# Reading an Antibody Interface on a Helix-Turn-Helix Protein

The target is the XRE-family helix-turn-helix (HTH) domain of a DNA-binding transcriptional regulator from Sediminibacillus. The chemical problem is a mixed surface: basic and acidic side chains sit close together, with polar groups and small greasy patches between them. A binder must pair each charge with its opposite, satisfy the polar groups and still fill the greasy spots. All structures and outcomes here are a model's computed view; nothing is measured in a laboratory.

Target sequence: MITVAYQSRDVYFLKTFGSRLRQYRLHQRMTQEELAELAGFSRSYYTEIETGKRNISLLNIRRLAEALDIPVKDLFDFPFE

Starting antibody, heavy and light variable domains: VH: DVQLQESGPSLVKPSQTLSLTCSVTGDSKTRFLWSWIRKFPGNRLEYMGYVNKSGRTNYNPSLKSRISITRDTSKNQYYLDLNSVTTEDTATYYCANGATYYWGQGTLVTVSA VL: DIVLTQSPATLSVTPGNSVSLSCRASQSIENALHWYQQKSHESPRLLIKAASTLASGIPSRFSGSGSGTDFTLSINSVETEDFGMYFCQQYETAIDTFGGGTKLEIK

This is the structural model for those sequences.
């Protein structure tokens, strides 16, 4: 079994994405449980995304954007390389 | 673009209920997430409370027994009721979206005996 | 309640010079802080969201920095239209709080 190790750039990217997601959730006045439910996630799965501990699929990113009622591109409006 | 307009009385007597309406036009995606904020003479801002997309409300504890925020989503209108007002409730009242990106013009409400 | 303390209360500056405004939170709010400009008889205008992200339509001479408890709004090369009141707002808790404001005025 091969474990994929994240580079420091990958950890930074996941944490920054989670922080941006948290900002949108707070702006919508939703709890983590509320947004998770709207996106079709368990609360624990959602919490891992928001804290940068989970790499998620492109389709799950789209589900988050739909639940937040924002364009997908807005979730990536932060600097990265 | 989203436009917000507050309406209601400009003068209210002490002990009465202050009732304001926020009418929302423009982008429908933001019209279910509304906040009320007020600015006192002297430029102090106070967040009063909100109603979110699911209809859940949350109020500033300093106002909790006196405040009610309600909505009519079919009319795109949001309502503030503040009971038992005193002269200390004199302020400019704003509605804003939940993210506070868009604010109305504000309406000055004076409470005087 | 989370208290936001803004300093200085008043800042006098000659146009063309740069300034920094401070907002300090009584406990950590991570990056849940907005900066607003408000001119006389106008509604607040969002400048910076989430501590450091420039709001749409805001000139690049505005920038925000900080996280946790200490936040700074910077204005490079102040222009005459920049004079007015500046407020910070935290939204970490369910009920927001605002700073007392900094008045930016012409020297």
């Amino acid at each position: 079994m091969i474990t994929v190790a994240y580079q420091s750039r990958d950890v930074y990217f996941l944490k920054t994405f989670g922080s941006r997601l948290r900002q949108y959730r707070l702006h919508q006045r939703m709890t983590q449980e509320e947004l998770a439910e709207l996106a079709g996630f368990s609360r624990s799965y959602y919490t891992e995304i928001e804290t940068g501990k989970r790499n998620i699929s492109l389709l799950n990113i789209r589900r988050l954007a739909e639940a937040l009622d924002i364009p997908v591109k807005d979730l990536f409006d932060f600097p990265f390389e | 673009d989203v436009q917000l307009q507050e309406s209601g009385p400009s003068l209210v007597k002490p002990s009465q209920t202050l009732s304001l309406t926020c009418s929302v036009t423009g982008d429908s995606k933001t019209r279910f997430l509304w906040s009320w904020i007020r600015k006192f003479p002297g430029n102090r801002l106070e967040y009063m409370g909100y109603v979110n997309k699911s209809g859940r409300t949350n109020y500033n504890p300093s106002l909790k027994s006196r405040i009610s925020i309600t909505r009519d989503t079919s009319k795109n209108q949001y309502y503030l009721d503040l009971n038992s007002v005193t002269t200390e409730d004199t302020a400019t009242y704003y509605c804003a979206n939940g993210a506070t990106y868009y604010w109305g013009q504000g309406t000055l409400v004076t409470v005087s005996a | 309640d989370i208290v936001l303390t803004q300093s200085p209360a008043t800042l006098s500056v000659t146009p063309g010079n740069s300034v920094s405004l401070s907002c300090r939170a009584s406990q950590s709010i991570e990056n849940a802080l907005h900066w607003y400009q408000q001119k006389s008889h106008e509604s607040p205008r969002l400048l910076i969201k989430a501590a450091s992200t420039l709001a749409s339509g805001i000139p690049s001479r505005f920038s925000g920095s900080g996280s946790g408890t200490d936040f700074t709004l910077s204005i490079n090369s102040v222009e005459t239209e920049d004079f007015g009141m500046y407020f910070c707002q935290q939204y970490e808790t369910a009920i927001d709080t605002f700073g007392g404001g900094t008045k930016l005025e012409i020297k």

Residues are numbered sequentially along each chain. On the target, Arg22, Arg29, Glu34, Glu37 and Asp69 supply charge, His27 and Gln28 polarity, and Met30 and Leu38 greasy surface. The starting antibody is the first current lead.

## 1. Light-chain p.Glu30Asp

Q: In CDR-L1, what follows from shortening an acid while keeping its charge?

A: Predicted binding is about the same, so the current lead stays. Glu30 forms a salt bridge with target Arg22, whereas Asp30 only grazes it. The shorter side chain probably reaches less well, but the model sees little cost.

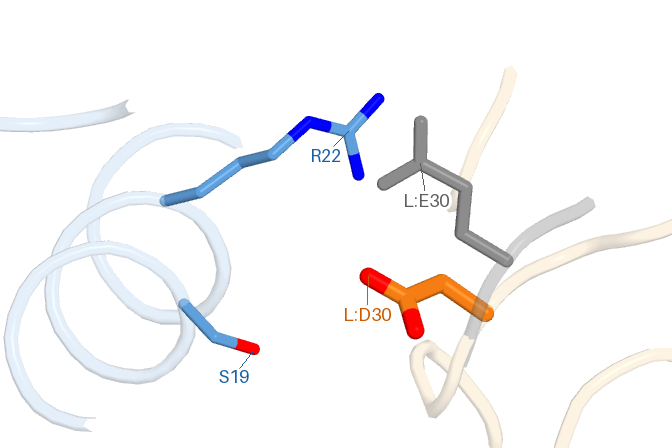
Light-chain p.Glu30Asp near target Ser19 and Arg22, with the old side chain gray, the new one orange and the target blue. Dashes in these pictures mark polar contacts in a single prediction; the text follows the consensus of the predictions, so the two can differ.

## 2. Heavy-chain p.Arg56His + p.Thr100Ser

Q: What happens when CDR-H2 exchanges arginine for histidine while CDR-H3 trims threonine to serine?

A: The mutant is a poorer predicted binder, and the current lead stands. Arg56 hydrogen-bonds to the backbone of target Arg29 and forms a salt bridge with Glu34; Thr100 makes only slight contact with Arg29. The mutant's interface is not modelled with confidence. Histidine's weaker positive charge may matter, but the two substitutions are not separated.

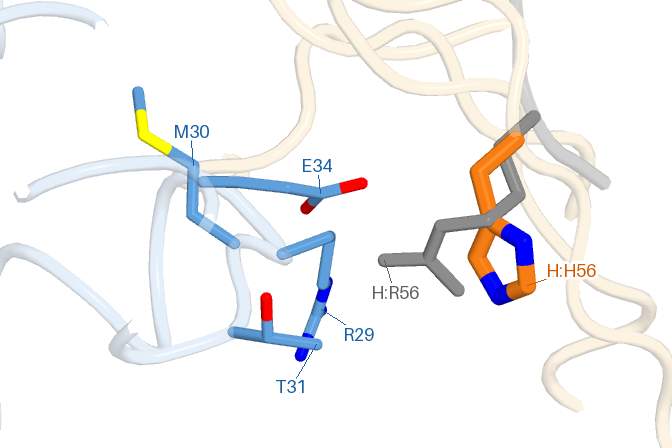
Heavy-chain p.Arg56His with target Arg29, Met30, Thr31 and Glu34.

## 3. Heavy-chain p.Tyr50Glu

Q: Can an acid replace the aromatic residue at this CDR-H2 position?

A: Predicted binding is weaker, and the substitution is dropped. Tyr50 lies against target Arg29. Glu50 has the charge to attract an arginine, yet the model finds no dependable placement for it. Losing the broad aromatic surface is a likely reason.

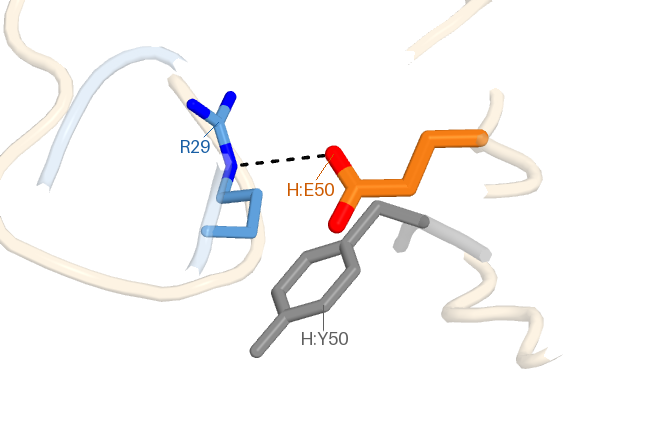
Heavy-chain p.Tyr50Glu beside target Arg29.

## 4. Heavy-chain p.Asn52Gln

Q: Glutamine carries the same amide as asparagine on a longer side chain. Does CDR-H2 accept the extra length?

A: This mutant is less likely to bind, by the model, so the current lead is unchanged. Asn52 hydrogen-bonds to the backbone of target Arg29; the new interface is too uncertain to show what Gln52 does. As the amide is retained, the added length is the natural suspect.

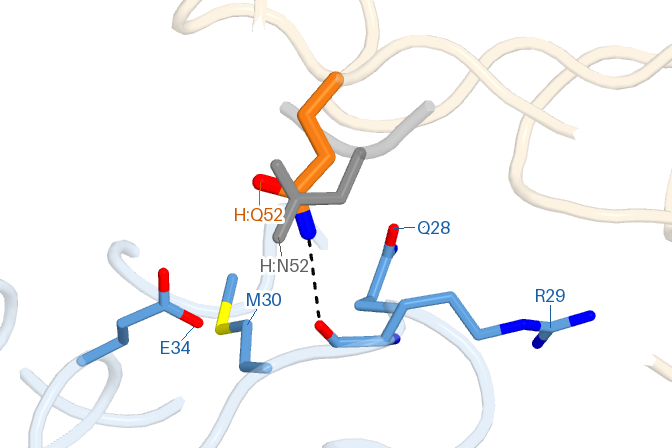
Heavy-chain p.Asn52Gln with target Gln28, Arg29, Met30 and Glu34.

## 5. Heavy-chain p.Gly98Asp + p.Ala99Thr

Q: What do two larger, more polar side chains do in CDR-H3?

A: They are expected to reduce affinity, and neither is kept. Ala99 packs against target His27, with Gly98 just touching it. No trustworthy contacts emerge for Asp98 or Thr99. Added bulk may disturb a close fit, though the pair cannot show which substitution is responsible.

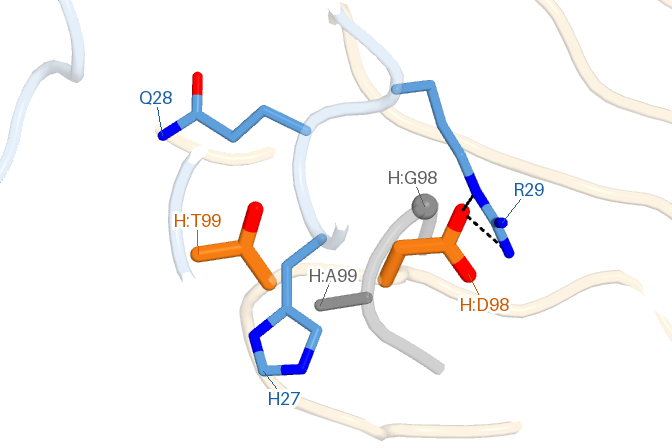
Heavy-chain p.Gly98Asp and p.Ala99Thr near target His27, Gln28 and Arg29.

## 6. Heavy-chain p.Gly98Glu

Q: What if only the CDR-H3 glycine changes, this time to glutamate?

A: The mutant is again a poorer predicted binder than the current lead, which remains. Gly98 has only a light touch on target His27, and Glu98 is not placed confidently. Here a single substitution is enough for the loss, perhaps because glycine's position has little room for a side chain.

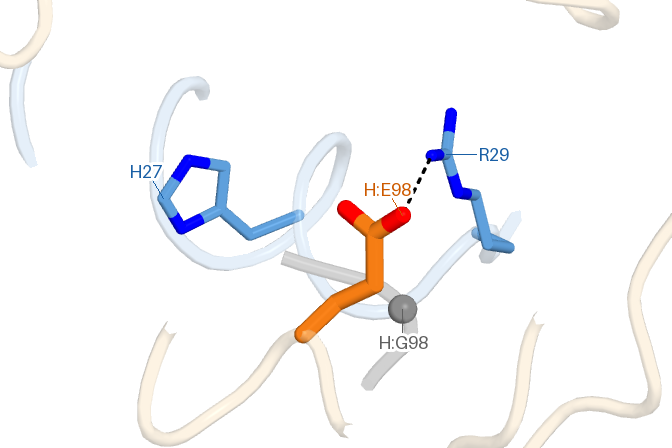
Heavy-chain p.Gly98Glu near target His27 and Arg29.

## 7. Heavy-chain p.Ser54Arg + light-chain p.Ala94Asp

Q: What happens when CDR-H2 gains a positive charge and CDR-L3 a negative one?

A: Predicted binding is stronger, and both substitutions enter the current lead. Ser54 merely brushes target Glu34; Arg54 forms a salt bridge with Glu37 and packs against Glu34 and Leu38. Residue 94 touches Arg29 only slightly before and after. Opposite charge at position 54 plausibly helps, but the pair shares the credit.

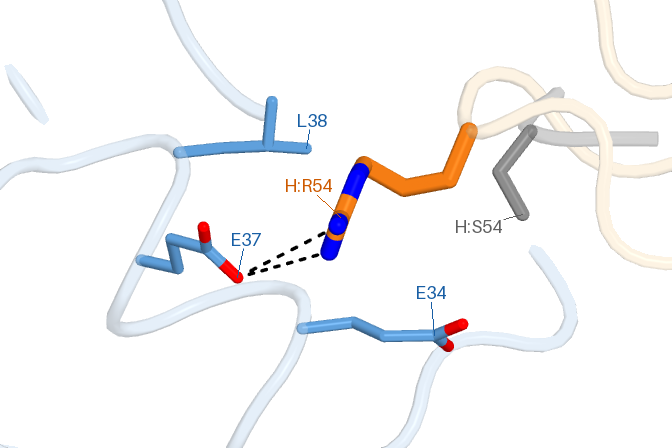
Heavy-chain p.Ser54Arg with target Glu34, Glu37 and Leu38.

## 8. Heavy-chain p.Arg31Pro + p.Asn52Leu

Q: How does the current lead respond to proline in CDR-H1 and a greasy side chain in CDR-H2?

A: The mutant is a much poorer predicted binder, so both substitutions are discarded. Asn52 hydrogen-bonds to target Glu34 and to the backbone of Arg29, while Arg31 has no lasting contact. The new pose is unreliable. Leucine's side chain cannot hydrogen-bond, a probable part of the loss, but proline's share is unknown.

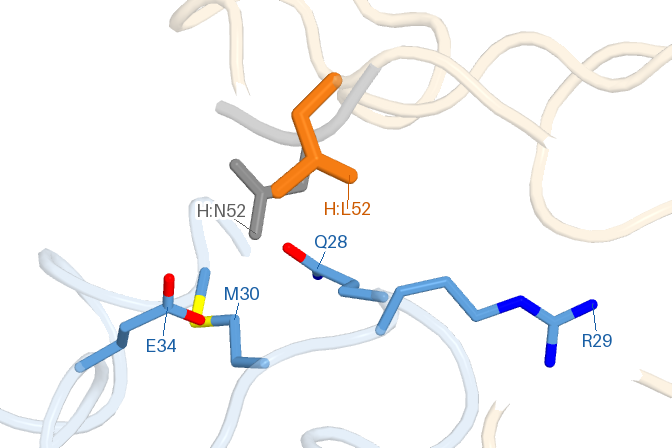
Heavy-chain p.Asn52Leu with target Gln28, Arg29, Met30 and Glu34.

## 9. Heavy-chain p.Leu33Ala

Q: What does a smaller side chain do at this CDR-H1 position?

A: It is expected to enhance affinity, and Ala33 joins the current lead. Leu33 packs on target Gln28 and Arg29; Ala33 keeps only Arg29. Nearby, heavy-chain Arg31 now packs on Asp69 and Lys53 hydrogen-bonds to Gln28, although Gly98 loses a backbone hydrogen bond to His27. Less bulk may let these neighbors settle better.

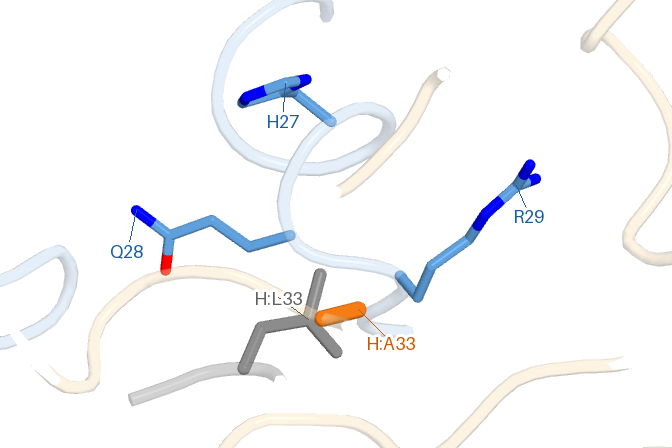
Heavy-chain p.Leu33Ala near target His27, Gln28 and Arg29.

## 10. Heavy-chain p.Gly98Met + p.Ala99Asn

Q: Does CDR-H3 take a greasy side chain next to an amide?

A: Binding is predicted to be weaker, and the current lead holds. Ala99 packs on target His27 and hydrogen-bonds to it through its backbone; Asn99 instead packs on Gln28. Met98 makes no more than the glancing contacts of Gly98. Light-chain His34 picks up contacts with His27, evidently without compensating. Extra size is again a possible cause.

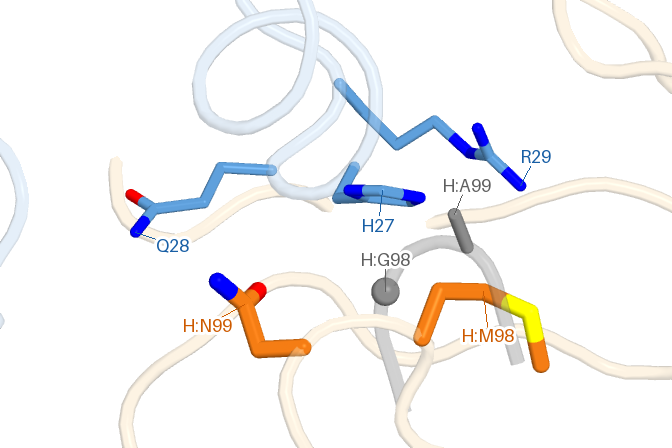
Heavy-chain p.Gly98Met and p.Ala99Asn near target His27, Gln28 and Arg29, with the old binder laid onto the new pose.

## 11. Heavy-chain p.Arg54Gly + p.Gly98Leu

Q: What if CDR-H2 gives up its arginine while CDR-H3 gains a leucine?

A: The mutant is far less likely to bind, by the model, and is rejected. Arg54 pairs with target Glu37 and packs on Leu38; Gly54 holds neither. Leu98 adds only faint contact. Light-chain Glu30 also loses its salt bridge with Arg22. Uncharged glycine cannot pair with Glu37, but the blame remains shared.

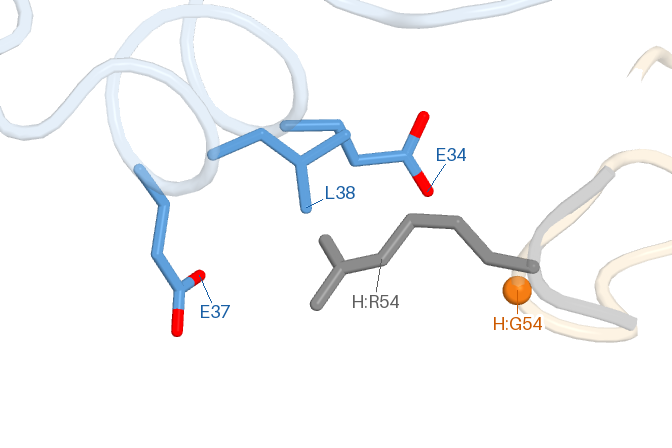
Heavy-chain p.Arg54Gly with target Glu34, Glu37 and Leu38.

## 12. Heavy-chain p.Phe32Gln + p.Lys53Phe

Q: What happens when an aromatic residue leaves CDR-H1 and another arrives in CDR-H2?

A: This is a better predicted binder, and both substitutions are carried forward. Phe32 packs on target His27, while Gln32 has no stable contact. Lys53 gives up hydrogen bonds to Gln28 and the backbone of Ala67; Phe53 packs on Met30 and Leu38. Greasy surface meeting greasy surface is a reasonable explanation, though the substitutions are never tested apart.

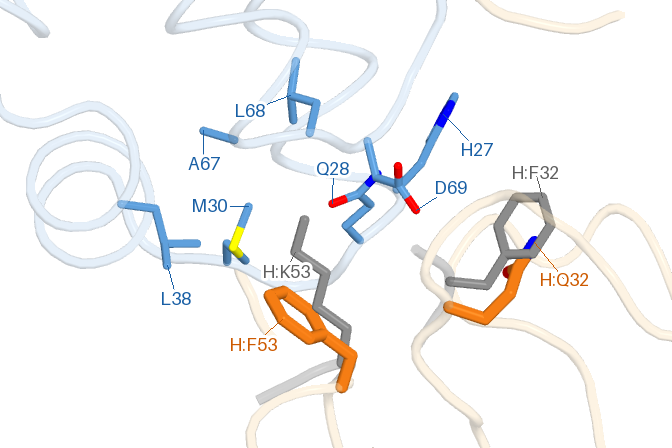
Heavy-chain p.Phe32Gln and p.Lys53Phe near target His27, Gln28, Met30, Leu38, Ala67, Leu68 and Asp69.

## 13. Heavy-chain p.Ala33Leu + p.Arg56Lys

Q: Can CDR-H1 take leucine back while CDR-H2 swaps one positive side chain for another?

A: Predicted binding is much weaker, and the current lead stays. Lys56 keeps the salt bridge with target Glu34 and the hydrogen bond to the backbone of Arg29, but no longer packs on Glu34. Leu33 regains Gln28, while heavy-chain Tyr47 loses its contacts with Arg29. This pair alone cannot apportion the loss.

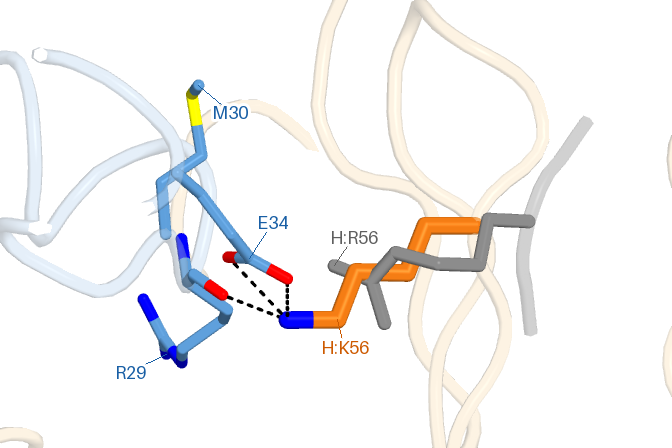
Heavy-chain p.Arg56Lys with target Arg29, Met30 and Glu34, with the old binder laid onto the new pose.

## 14. Heavy-chain p.Arg56Lys

Q: What does the lysine do by itself?

A: It is expected to reduce affinity greatly, so Arg56 remains. The salt bridge with target Glu34 survives, but packing on Glu34 and the hydrogen bond to the backbone of Arg29 disappear. Positive charge alone seems insufficient; arginine's larger polar head group probably matters.

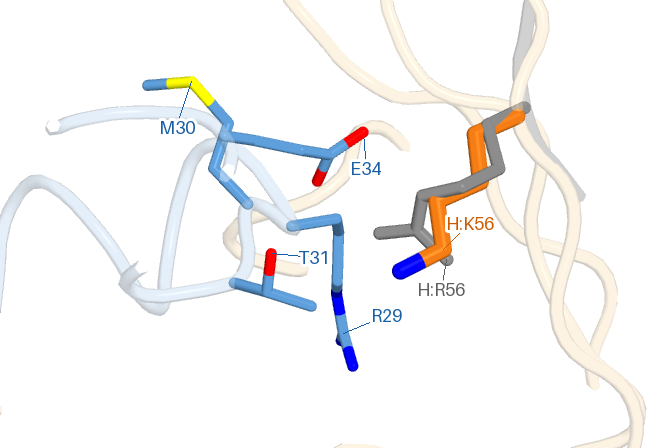
Heavy-chain p.Arg56Lys with target Arg29, Met30, Thr31 and Glu34.

## 15. Heavy-chain p.Ser28Pro + p.Arg56Lys

Q: Does a CDR-H1 proline change the picture for lysine?

A: The mutant is still a poorer predicted binder, and neither substitution is kept. Residue 28 has no firm target contact in either form. Lys56 again retains only the salt bridge with Glu34, and heavy-chain Tyr101 loses its hydrogen bond to His27. The lysine is a sufficient explanation; proline's effect stays hidden.

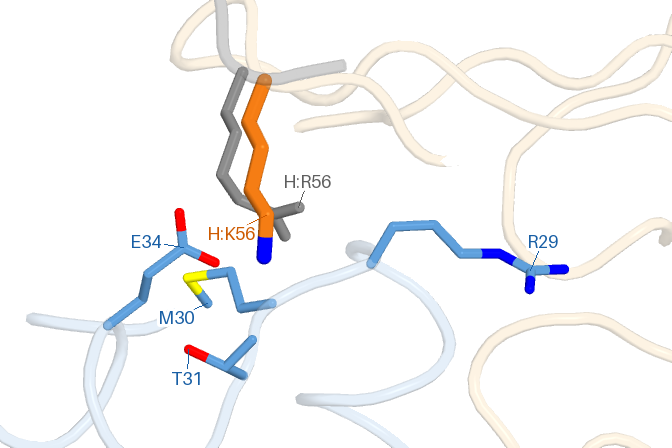
Heavy-chain p.Arg56Lys, from the mutant with p.Ser28Pro, near target Arg29, Met30, Thr31 and Glu34.

## 16. Heavy-chain p.Arg54Asp

Q: What follows from reversing the charge at this CDR-H2 position?

A: The mutant is less likely to bind, by the model, and the current lead is retained. Arg54 forms a salt bridge with target Glu37; Asp54 instead sits near Glu34, another negative charge. New CDR-H1 contacts with Asp69 and Met30 do not rescue it. Repulsion between like charges is the simplest inference.

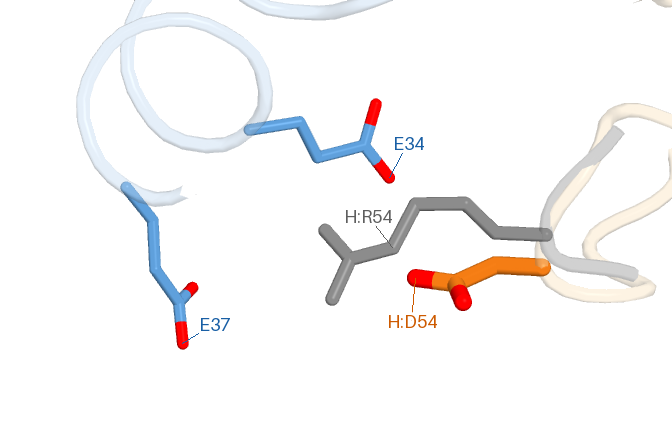
Heavy-chain p.Arg54Asp with target Glu34 and Glu37.

## 17. Heavy-chain p.Ser28Pro + p.Asn52Gln

Q: Does the longer CDR-H2 amide fare differently in this lead, alongside a CDR-H1 proline?

A: Predicted binding is weaker, and both substitutions are left out. Gln52 keeps its hydrogen bonds to target Glu34 and the backbone of Arg29 but stops packing on Arg29. Pro28, like Ser28, has no firm contact. The longer side chain may fit less snugly, though proline could contribute.

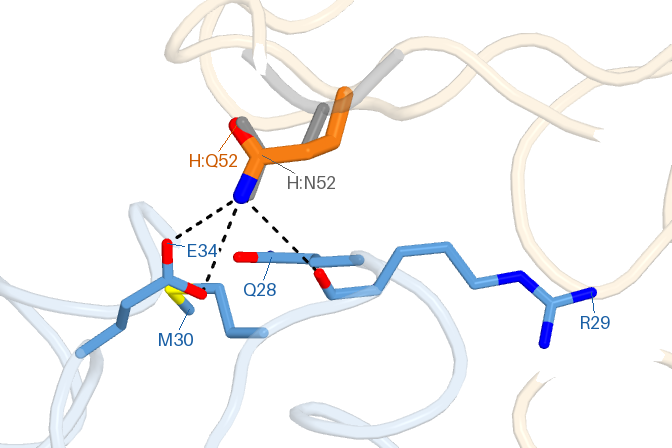
Heavy-chain p.Asn52Gln with target Gln28, Arg29, Met30 and Glu34.

## The resulting design

The best design is the current lead from mutant 12, carrying heavy-chain p.Phe32Gln + p.Leu33Ala + p.Lys53Phe + p.Ser54Arg and light-chain p.Ala94Asp. It is a far better predicted binder than the starting antibody.

Final antibody, heavy and light variable domains: VH: DVQLQESGPSLVKPSQTLSLTCSVTGDSKTRQAWSWIRKFPGNRLEYMGYVNFRGRTNYNPSLKSRISITRDTSKNQYYLDLNSVTTEDTATYYCANGATYYWGQGTLVTVSA VL: DIVLTQSPATLSVTPGNSVSLSCRASQSIENALHWYQQKSHESPRLLIKAASTLASGIPSRFSGSGSGTDFTLSINSVETEDFGMYFCQQYETDIDTFGGGTKLEIK

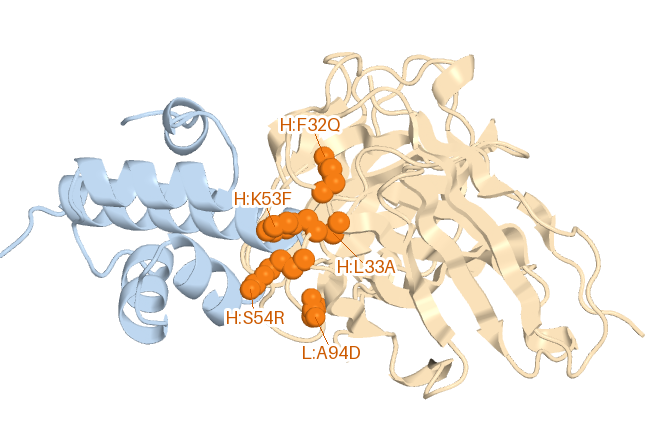
The whole final complex, with the target pale blue, the binder pale orange and the side chains that differ from the start shown as orange spheres.

## What this target wants from a binder

The predictions favor a heavy-chain CDR-H2 that answers the target's charges precisely. Position 56 wants arginine: lysine loses even alone, and histidine loses in a pair. Position 52 wants asparagine, since glutamine fails alone and leucine fails alongside a proline. Position 54 favors a positive side chain facing Glu37; aspartate there is worse by itself, while arginine's gain and glycine's loss both come from pairs. Tyrosine suits position 50 better than glutamate.

Small residues matter too. Alanine beats leucine at position 33, and position 98 is best left as glycine: glutamate fails alone, and aspartate, methionine and leucine fail in pairs. Ala99 is worth keeping, though its replacements are tried only with changes at 98. Phe53 suits the greasy patch of Met30 and Leu38, but its gain is shared with Gln32. On the light chain, Glu30 tolerates aspartate, and the value of Asp94 is unresolved.

What to avoid, then, is negative charge facing Glu34 and Glu37, bulk at heavy-chain position 98, and the assumption that a similar side chain is an equal one.